Engineer: The target is a WXG100 family type VII secretion target from Nocardioides.

Target sequence: MPEVGGDLETLRNLHKGLGELGDQAQDMKSKGDGHLNQAVWKGHNADKFRSAWNDFKPAFDKLQTALHEGRDDVRTQHNNIAAATGESASI

Starting minibinder: MSIKEELKELKKEAKEELKEAKKNKEAKLYEEILEFIIEVIEFLLKLVEFFEKNEKLKEKVEKFVEKILNYLKEMIDFIIEVLEFIEELNQ

A model of the two together, with the target as the first chain:
Amino acid sequence: MPEVGGDLETLRNLHKGLGELGDQAQDMKSKGDGHLNQAVWKGHNADKFRSAWNDFKPAFDKLQTALHEGRDDVRTQHNNIAAATGESASI
Amino acid sequence: MSIKEELKELKKEAKEELKEAKKNKEAKLYEEILEFIIEVIEFLLKLVEFFEKNEKLKEKVEKFVEKILNYLKEMIDFIIEVLEFIEELNQ
């Protein structure tokens, strides 16, 4: 049944994309920490950017969590459909 | 203006300010921060494009992206002020 295989493939692609985007959100957070916490960067302006980054940084944590929760929901939907239709692939 | 168009315009502005920062060795750290900001904008564009045709999640993603976009605008505005100050000192 091509339609069932297409739906599961779409869910697998969505699962992969959500996982990768969540990982990239965490990567952006780590890169921001690396750039803004450099020991050579000191003074009032550096402190101002570090303060703004600290306000901004939790948004990347929320994004990673939401993307990975979405990935987990997609995995559950995919595996439920695969089990109900006799498809062999689990993710 | 769509969130995707806003991100593209902000990326263009950040790239213009990166060129200005590269003119002065005193702005090296702000050059690095602008490069990071451009990477964040590129990530946000990927996120928006990934969810563009997902009717359930598009609005949630755009709301999240809008929050980060506003923080990035504030960071860029401050860097512009710093670069203008550095240029005045070099006169």

Analyst: Nothing here is measured; all structures and effects on binding are computed predictions.

Engineer: The binder's Ile33 rests against the target's Leu36 and Trp41. Quick sanity check on I33A: gain, loss, or wash?

Analyst: A predicted loss. Ala33 touches the target's Phe49 instead, and the binder's Glu32 loses its hydrogen bond to the target's Gln38. A methyl group is probably too small to fill the space isoleucine occupies.

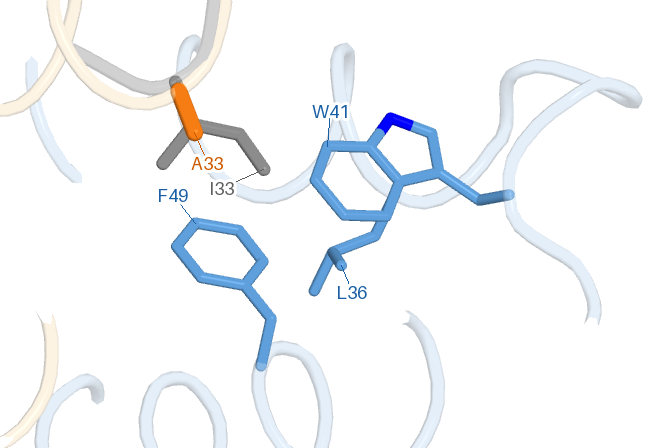
I33A beside target Leu36, Trp41 and Phe49, with the old side chain gray, the new one orange and target residues blue. Only one of the repeated predictions is pictured each time, with dashes for its possible hydrogen bonds; some don't hold up in repeat predictions, and the text doesn't count them.

Engineer: Does E32I, which replaces the glutamate bonded to target Gln38, strengthen binding?

Analyst: Yes, predicted binding strengthens. Ile32 lies against target His35 and Trp41. Binder Lys28 picks up Trp41 as Ile33 lets go of it, and binder Leu29 reaches target Ala46. Covering those rings with a nonpolar side chain seems worth more than the hydrogen bond. This mutant becomes the parent, the design that further replacements build on.

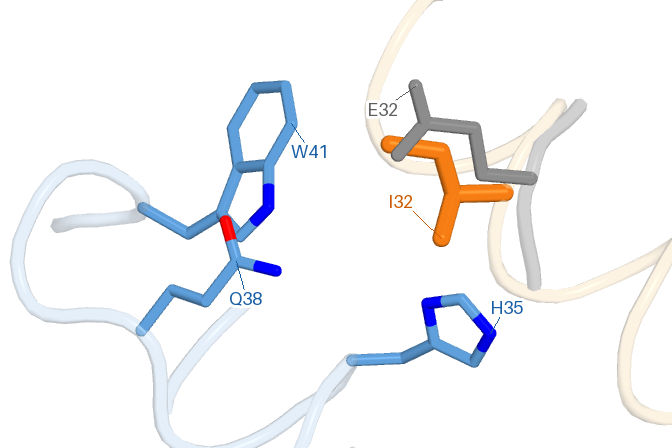
E32I with target His35, Gln38 and Trp41.

Engineer: Binder Phe50 covers target Leu14, Gly17, Leu18 and Leu21, Ile68 meets target Phe56, and Phe78 meets target Asn45, Lys48 and Phe49. Is the F50A, I68W, F78E mutant an improvement over the parent?

Analyst: No, it's predicted to be a large step backward, with no reliable placement on the target. Lost aromatic surface, added bulk and a charge near a nonpolar patch could each contribute.

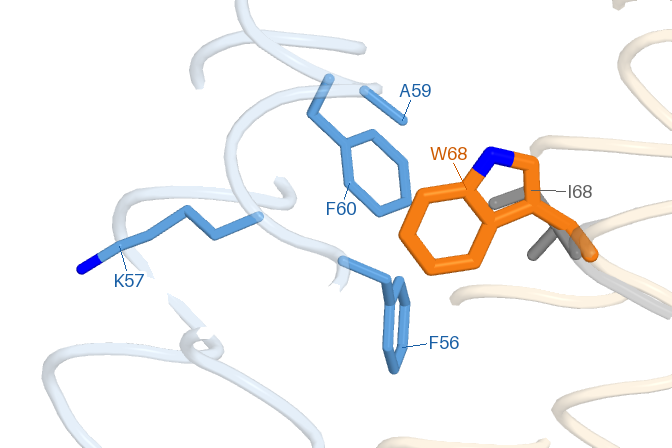
I68W, overlaid on the parent's pose, with target Phe56, Lys57, Ala59 and Phe60.

Engineer: Binder Phe36 sits on target Lys31, Gly32, His35 and Trp53. Val40 grazes target Met28 and Phe60, and Lys46 grazes target Leu21 and Gln24. F36I, V40E and K46R together: gain, loss, or wash?

Analyst: A heavy predicted loss, leaving no trustworthy bound arrangement. Burying glutamate among nonpolar residues may be costly, as may losing the ring at 36, but the effects can't be separated.

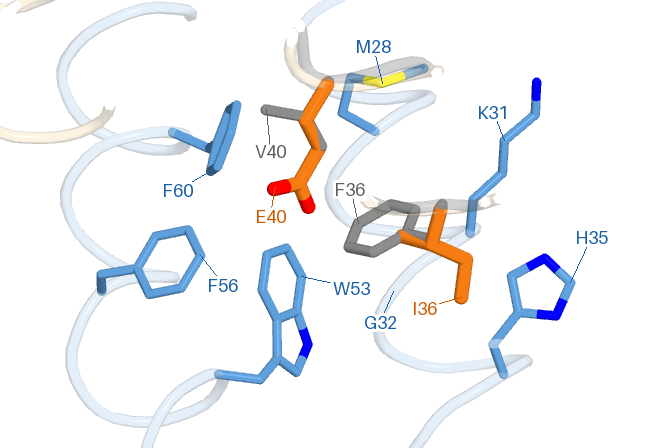
F36I and V40E, overlaid on the parent's pose, near target Met28, His35, Trp53 and Phe60.

Engineer: Binder Phe43 nestles among target Leu21, Gln24, Ala25, Met28, Phe60 and Leu63, while Leu47 touches target Leu63 and Leu67. Does F43W with L47I strengthen binding?

Analyst: No, modelled binding gets much weaker, and the binder's position is uncertain. This enclosed region may not accommodate a larger ring, branching nearer the backbone, or both.

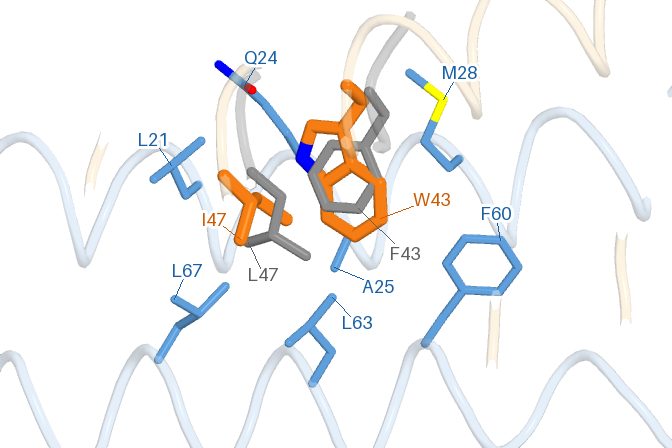
F43W and L47I among target Leu21, Met28, Phe60, Leu63 and Leu67.

Engineer: F36I with K46E changes the ring by target His35 and Trp53 and the lysine skimming target Leu21 and Gln24. Is that an improvement?

Analyst: No, the prediction is a long step backward, again without a dependable pose. Both mutants containing F36I fare badly, which casts suspicion on isoleucine there, though neither isolates it.

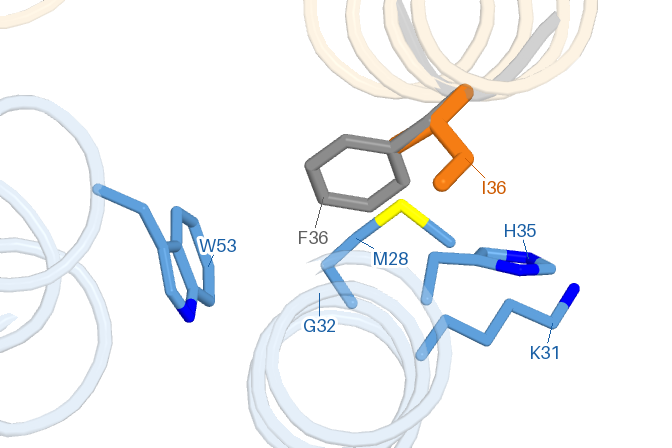
F36I, overlaid on the parent's pose, with target Lys31, Gly32, His35 and Trp53.

Engineer: In the parent, Ile33 touches target Leu36 and Phe49, and Glu39 touches target Met28 and forms a salt bridge with Lys31. I33L plus E39L: gain, loss, or wash?

Analyst: A computed loss. The binder docks differently, with Leu33 just brushing target Leu63 and Leu39 on target Phe56. Either the altered shape at 33 or the missing salt bridge might unsettle the original arrangement.

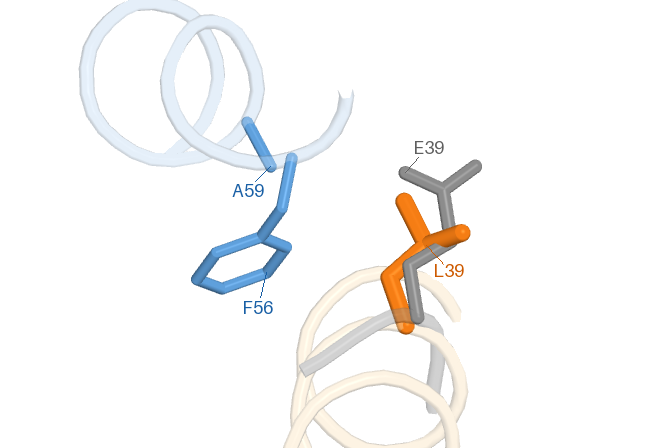
E39L, with the parent overlaid on the new pose, near target Phe56 and Ala59.

Engineer: Binder Leu47 leans on target Leu63 and Leu67. Does L47M alone strengthen binding?

Analyst: No, binding is expected to be far weaker. Met47 keeps both partners and adds target Leu21, while binder Met75 loses target Phe56. Those contacts hardly explain so large a drop; leucine's more compact, less flexible shape may matter.

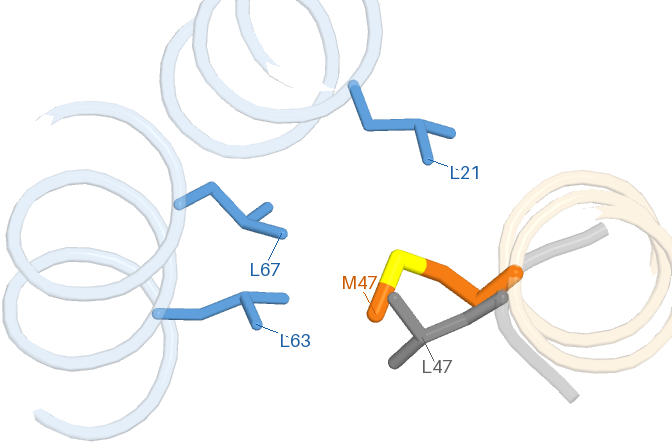
L47M with target Leu21, Leu63 and Leu67.

Engineer: Binder Leu29 contacts target Trp41 and Ala46. Val40 only skims target Met28 and Phe60, as Val82 does target Asn45. Is the L29E, V40I, V82I mutant an improvement?

Analyst: Yes, a predicted improvement, and it becomes the parent. Glu29 stays on target Trp41, Ile40 reaches target Phe56, and Ile82 meets target Asn45 and Phe49. Trp41 also trades binder Lys28 and Ile32 for Tyr30 and Ile33. The larger isoleucines plausibly fill gaps, but no single replacement can take the credit.

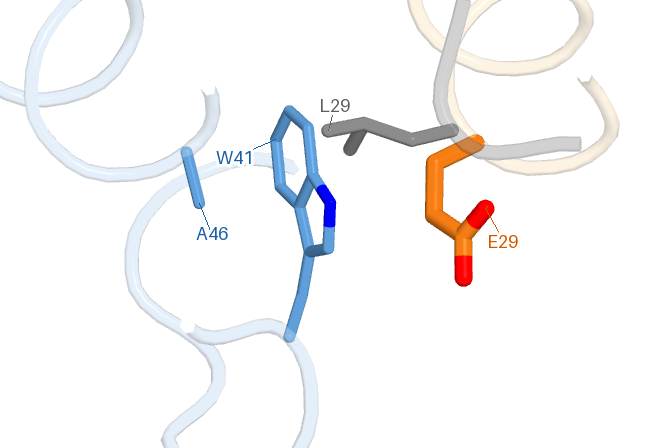
L29E with target Trp41 and Ala46.

Engineer: Binder Phe36 now touches target Met28, Lys31, Gly32, His35 and Trp53. Quick check on F36L: gain, loss, or wash?

Analyst: A loss, as modelled. Leu36 keeps target Gly32 and His35 and adds Phe49, but gives up the rest. The broad ring probably spans the surface over the glycine better in this parent.

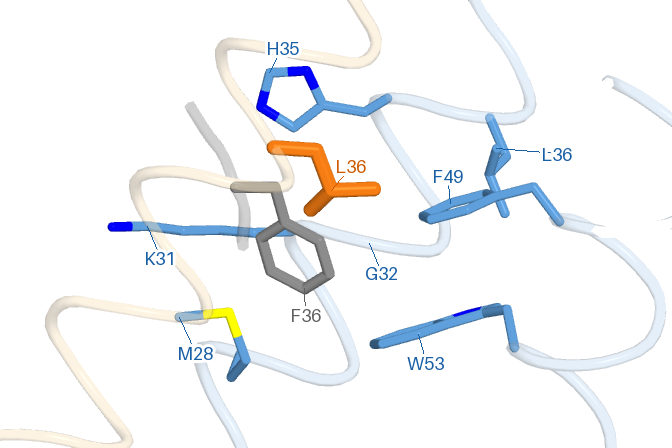
F36L with target Met28, Lys31, Gly32, His35, Phe49 and Trp53.

Engineer: Binder Leu47 meets target Leu63 and Leu67. Binder Phe78 and Ile82 share target Asn45 and Phe49, with Phe78 also on Lys48. Do L47F, F78Y and I82H strengthen binding?

Analyst: No, predicted binding weakens sharply. Phe47 holds only target Leu63, Tyr78 keeps target Asn45 and Lys48, and His82 scarcely reaches Asn45. Target Phe49 loses binder positions 30, 78, 79 and 82, so uncovering it is a likely part of the combined cost.

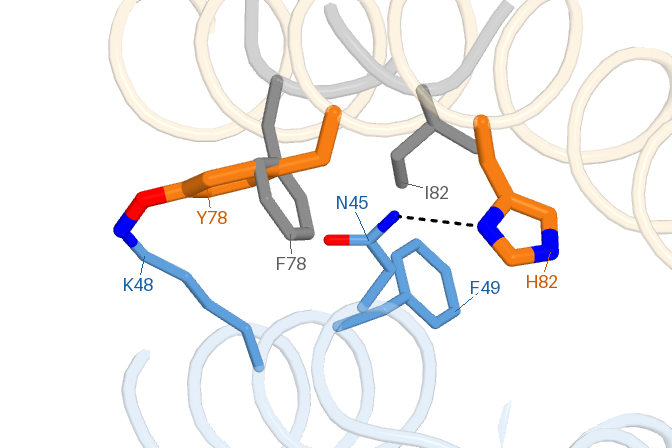
F78Y and I82H with target Asn45, Lys48 and Phe49.

Engineer: F50A alone removes the ring lying across target Leu14, Gly17, Leu18 and Leu21. Is it an improvement over the parent?

Analyst: No, it's predicted to be on par. Ala50 makes no lasting target contact, and the binder adopts a different pose. That rearrangement may compensate, so the ring could still matter in the original pose. The parent stays.

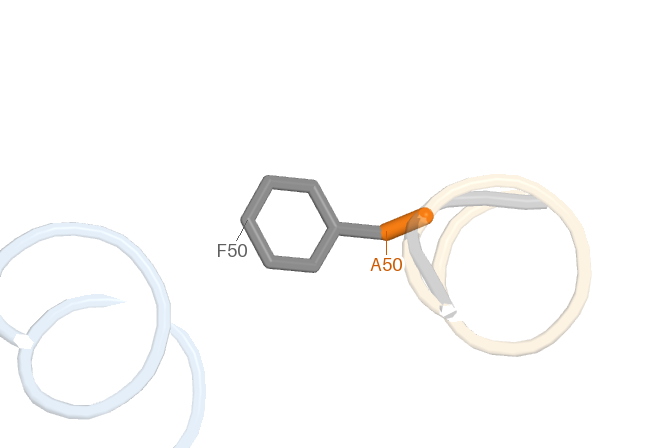
F50A, with the parent overlaid on the new pose and no target residue near enough to draw.

Engineer: Binder Tyr71 rests on target Phe56. Y71P: gain, loss, or wash?

Analyst: A predicted loss. Pro71 still touches Phe56, and binder Phe36 gains target Phe49, but binder Glu29, Tyr30 and Ile33 lose target Trp41, Phe49 and Leu36, respectively. Proline lacks the backbone hydrogen bond donor a helix uses, so it may distort the binder's third helix and disturb the second.

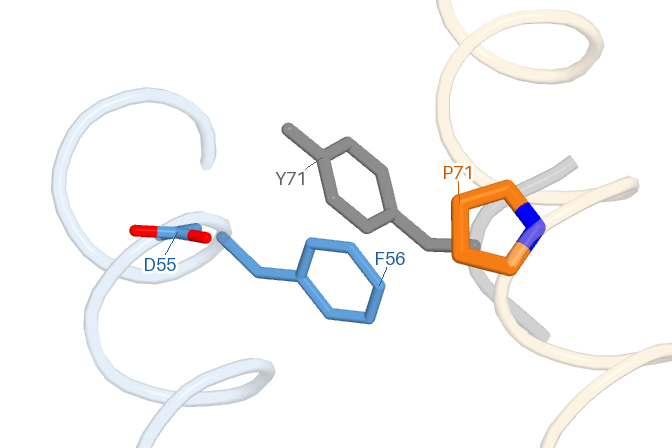
Y71P with target Asp55 and Phe56.

Engineer: Binder Ile68 also touches target Phe56. Does I68L strengthen binding?

Analyst: No, computed binding stays about the same. Leu68 makes the same contact, suggesting that either aliphatic shape serves here. The parent keeps isoleucine.

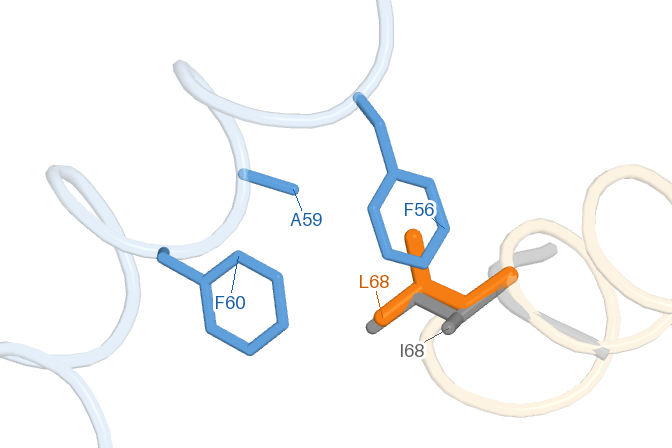
I68L with target Phe56, Ala59 and Phe60.

Engineer: F36L with Y71K replaces the ring on target Met28, Lys31, Gly32, His35 and Trp53, and the tyrosine on target Phe56. Is this mutant an improvement?

Analyst: No, it's on par in the predictions and isn't kept. Leu36 touches only target Gly32, while Lys71 retains target Phe56 and forms a salt bridge with Asp55. Since F36L alone loses ground, Y71K appears to offset it, perhaps through that charge pair.

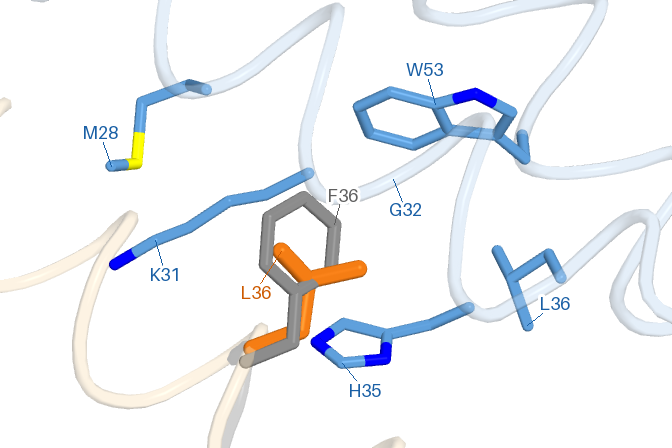
F36L near target Met28, Lys31, Gly32, His35 and Trp53.

Engineer: Binder Phe36 has those same partners, Phe64 touches target Ala59 and Leu63, and Phe78 touches target Asn45, Lys48 and Phe49. F36L, F64V and F78H: gain, loss, or wash?

Analyst: A predicted wash, so the parent stands. On the target, Leu36 keeps Lys31 and Gly32, Val64 keeps both partners, and His78 keeps Lys48 and Phe49. Binder Lys46 gains a hydrogen bond to target Gln24 and Leu47 reaches target Leu21. However, binder Phe43 loses target Phe60 and Leu63, and binder Lys67 nears the like charge of target Lys62. These changes may cancel out.

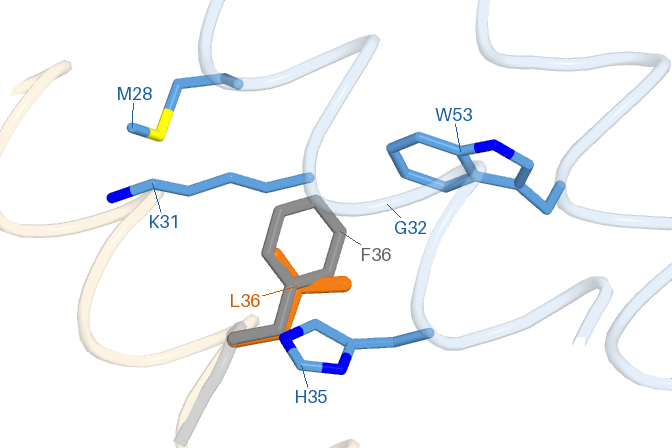
F36L beside target Met28, Lys31, Gly32, His35 and Trp53.

Engineer: Back to binder Phe50, on target Leu14, Gly17, Leu18 and Leu21. Does F50M strengthen binding?

Analyst: No, predicted binding gets far weaker. Met50 keeps those neighbors, but the pose shifts: binder Tyr30 loses target Phe49 and a hydrogen bond to Asn45, and binder Ile33 loses target Leu36. Since alanine is tolerated, losing the ring can't be the whole explanation. Methionine may hold the binder in a poorer alignment.

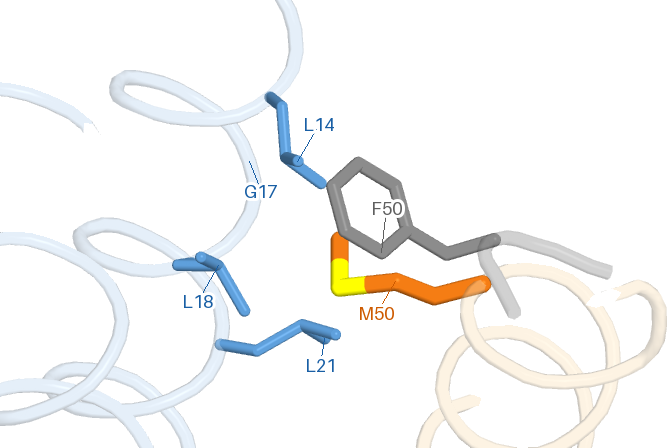
F50M with target Leu14, Gly17, Leu18 and Leu21.

Engineer: Binder Glu39 touches target Met28 and pairs with Lys31, while Ile82 sits on target Asn45 and Phe49. Is the E39L, I82P mutant an improvement?

Analyst: Yes, a predicted improvement, making it the parent. Leu39 keeps Met28 without the salt bridge, and Pro82 only brushes Asn45. Binder Glu29 moves from target Trp41 to Ala39 and Val40, hydrogen bonding to the latter's backbone, while binder Tyr30 loses target Asn45 and Phe49. Leucine may suit the methionine, and proline may be tolerable late in the helix, but neither effect is isolated.

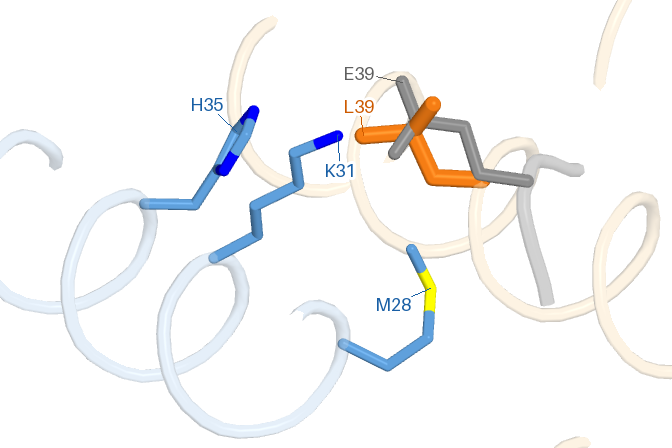
E39L with target Met28, Lys31 and His35.

Engineer: Binder Tyr71 now lies against target Asp55 and Phe56, and Pro82 grazes target Asn45. Y71K with P82I: gain, loss, or wash?

Analyst: A predicted loss. Lys71 touches Phe56 with no salt bridge this time, and Ile82 hardly reaches Asn45. Binder Tyr30 regains target Asn45 and Phe49 but leaves Trp41, and binder Glu29 loses its bond to the target's backbone. A looser hold on that loop may contribute, through either replacement.

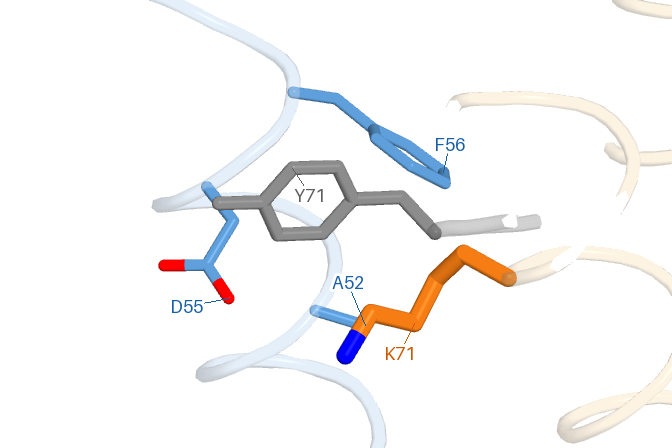
Y71K with target Ala52, Asp55 and Phe56.

Engineer: Which design comes out best overall?

Analyst: The one carrying L29E, E32I, E39L, V40I and V82P relative to the start. Its predicted binding is far better, and its interface is modelled with confidence.

Final sequence: MSIKEELKELKKEAKEELKEAKKNKEAKEYEIILEFIILIIEFLLKLVEFFEKNEKLKEKVEKFVEKILNYLKEMIDFIIEPLEFIEELNQ

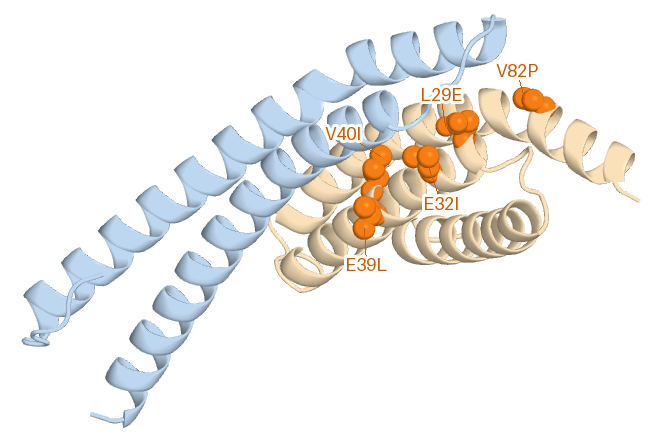
The final complex, with the target pale blue, the binder pale orange and side chains that differ from the start as orange spheres.

Engineer: So what does this target want from a binder?

Analyst: The predictions favor a long, closely fitted nonpolar face on two helices. On the binder's second helix, that means Ile33 by target Leu36 and Trp41, Phe36 over target Gly32 and Trp53, Phe43 by target Met28 and Phe60, Leu47 on target Leu63 and Leu67, and Phe50 by target Leu18. On the third, binder Ile68, Tyr71, Met75, Phe78 and Ile79 cover target Phe56 and Phe49, with leucine also acceptable at 68.

They also favor isoleucine over glutamate at binder position 32. Binder Leu39, Ile40, Pro82 and Glu29, which bonds to the target's loop backbone, have support only in combinations.

They disfavor alanine at binder position 33, methionine at 47 or 50, proline at 71, and losing the ring at 36 without compensation. Every mutant that changes binder Leu47 is predicted to bind far worse, so even a mild swap between nonpolar side chains needs to be judged by its fit across the whole interface.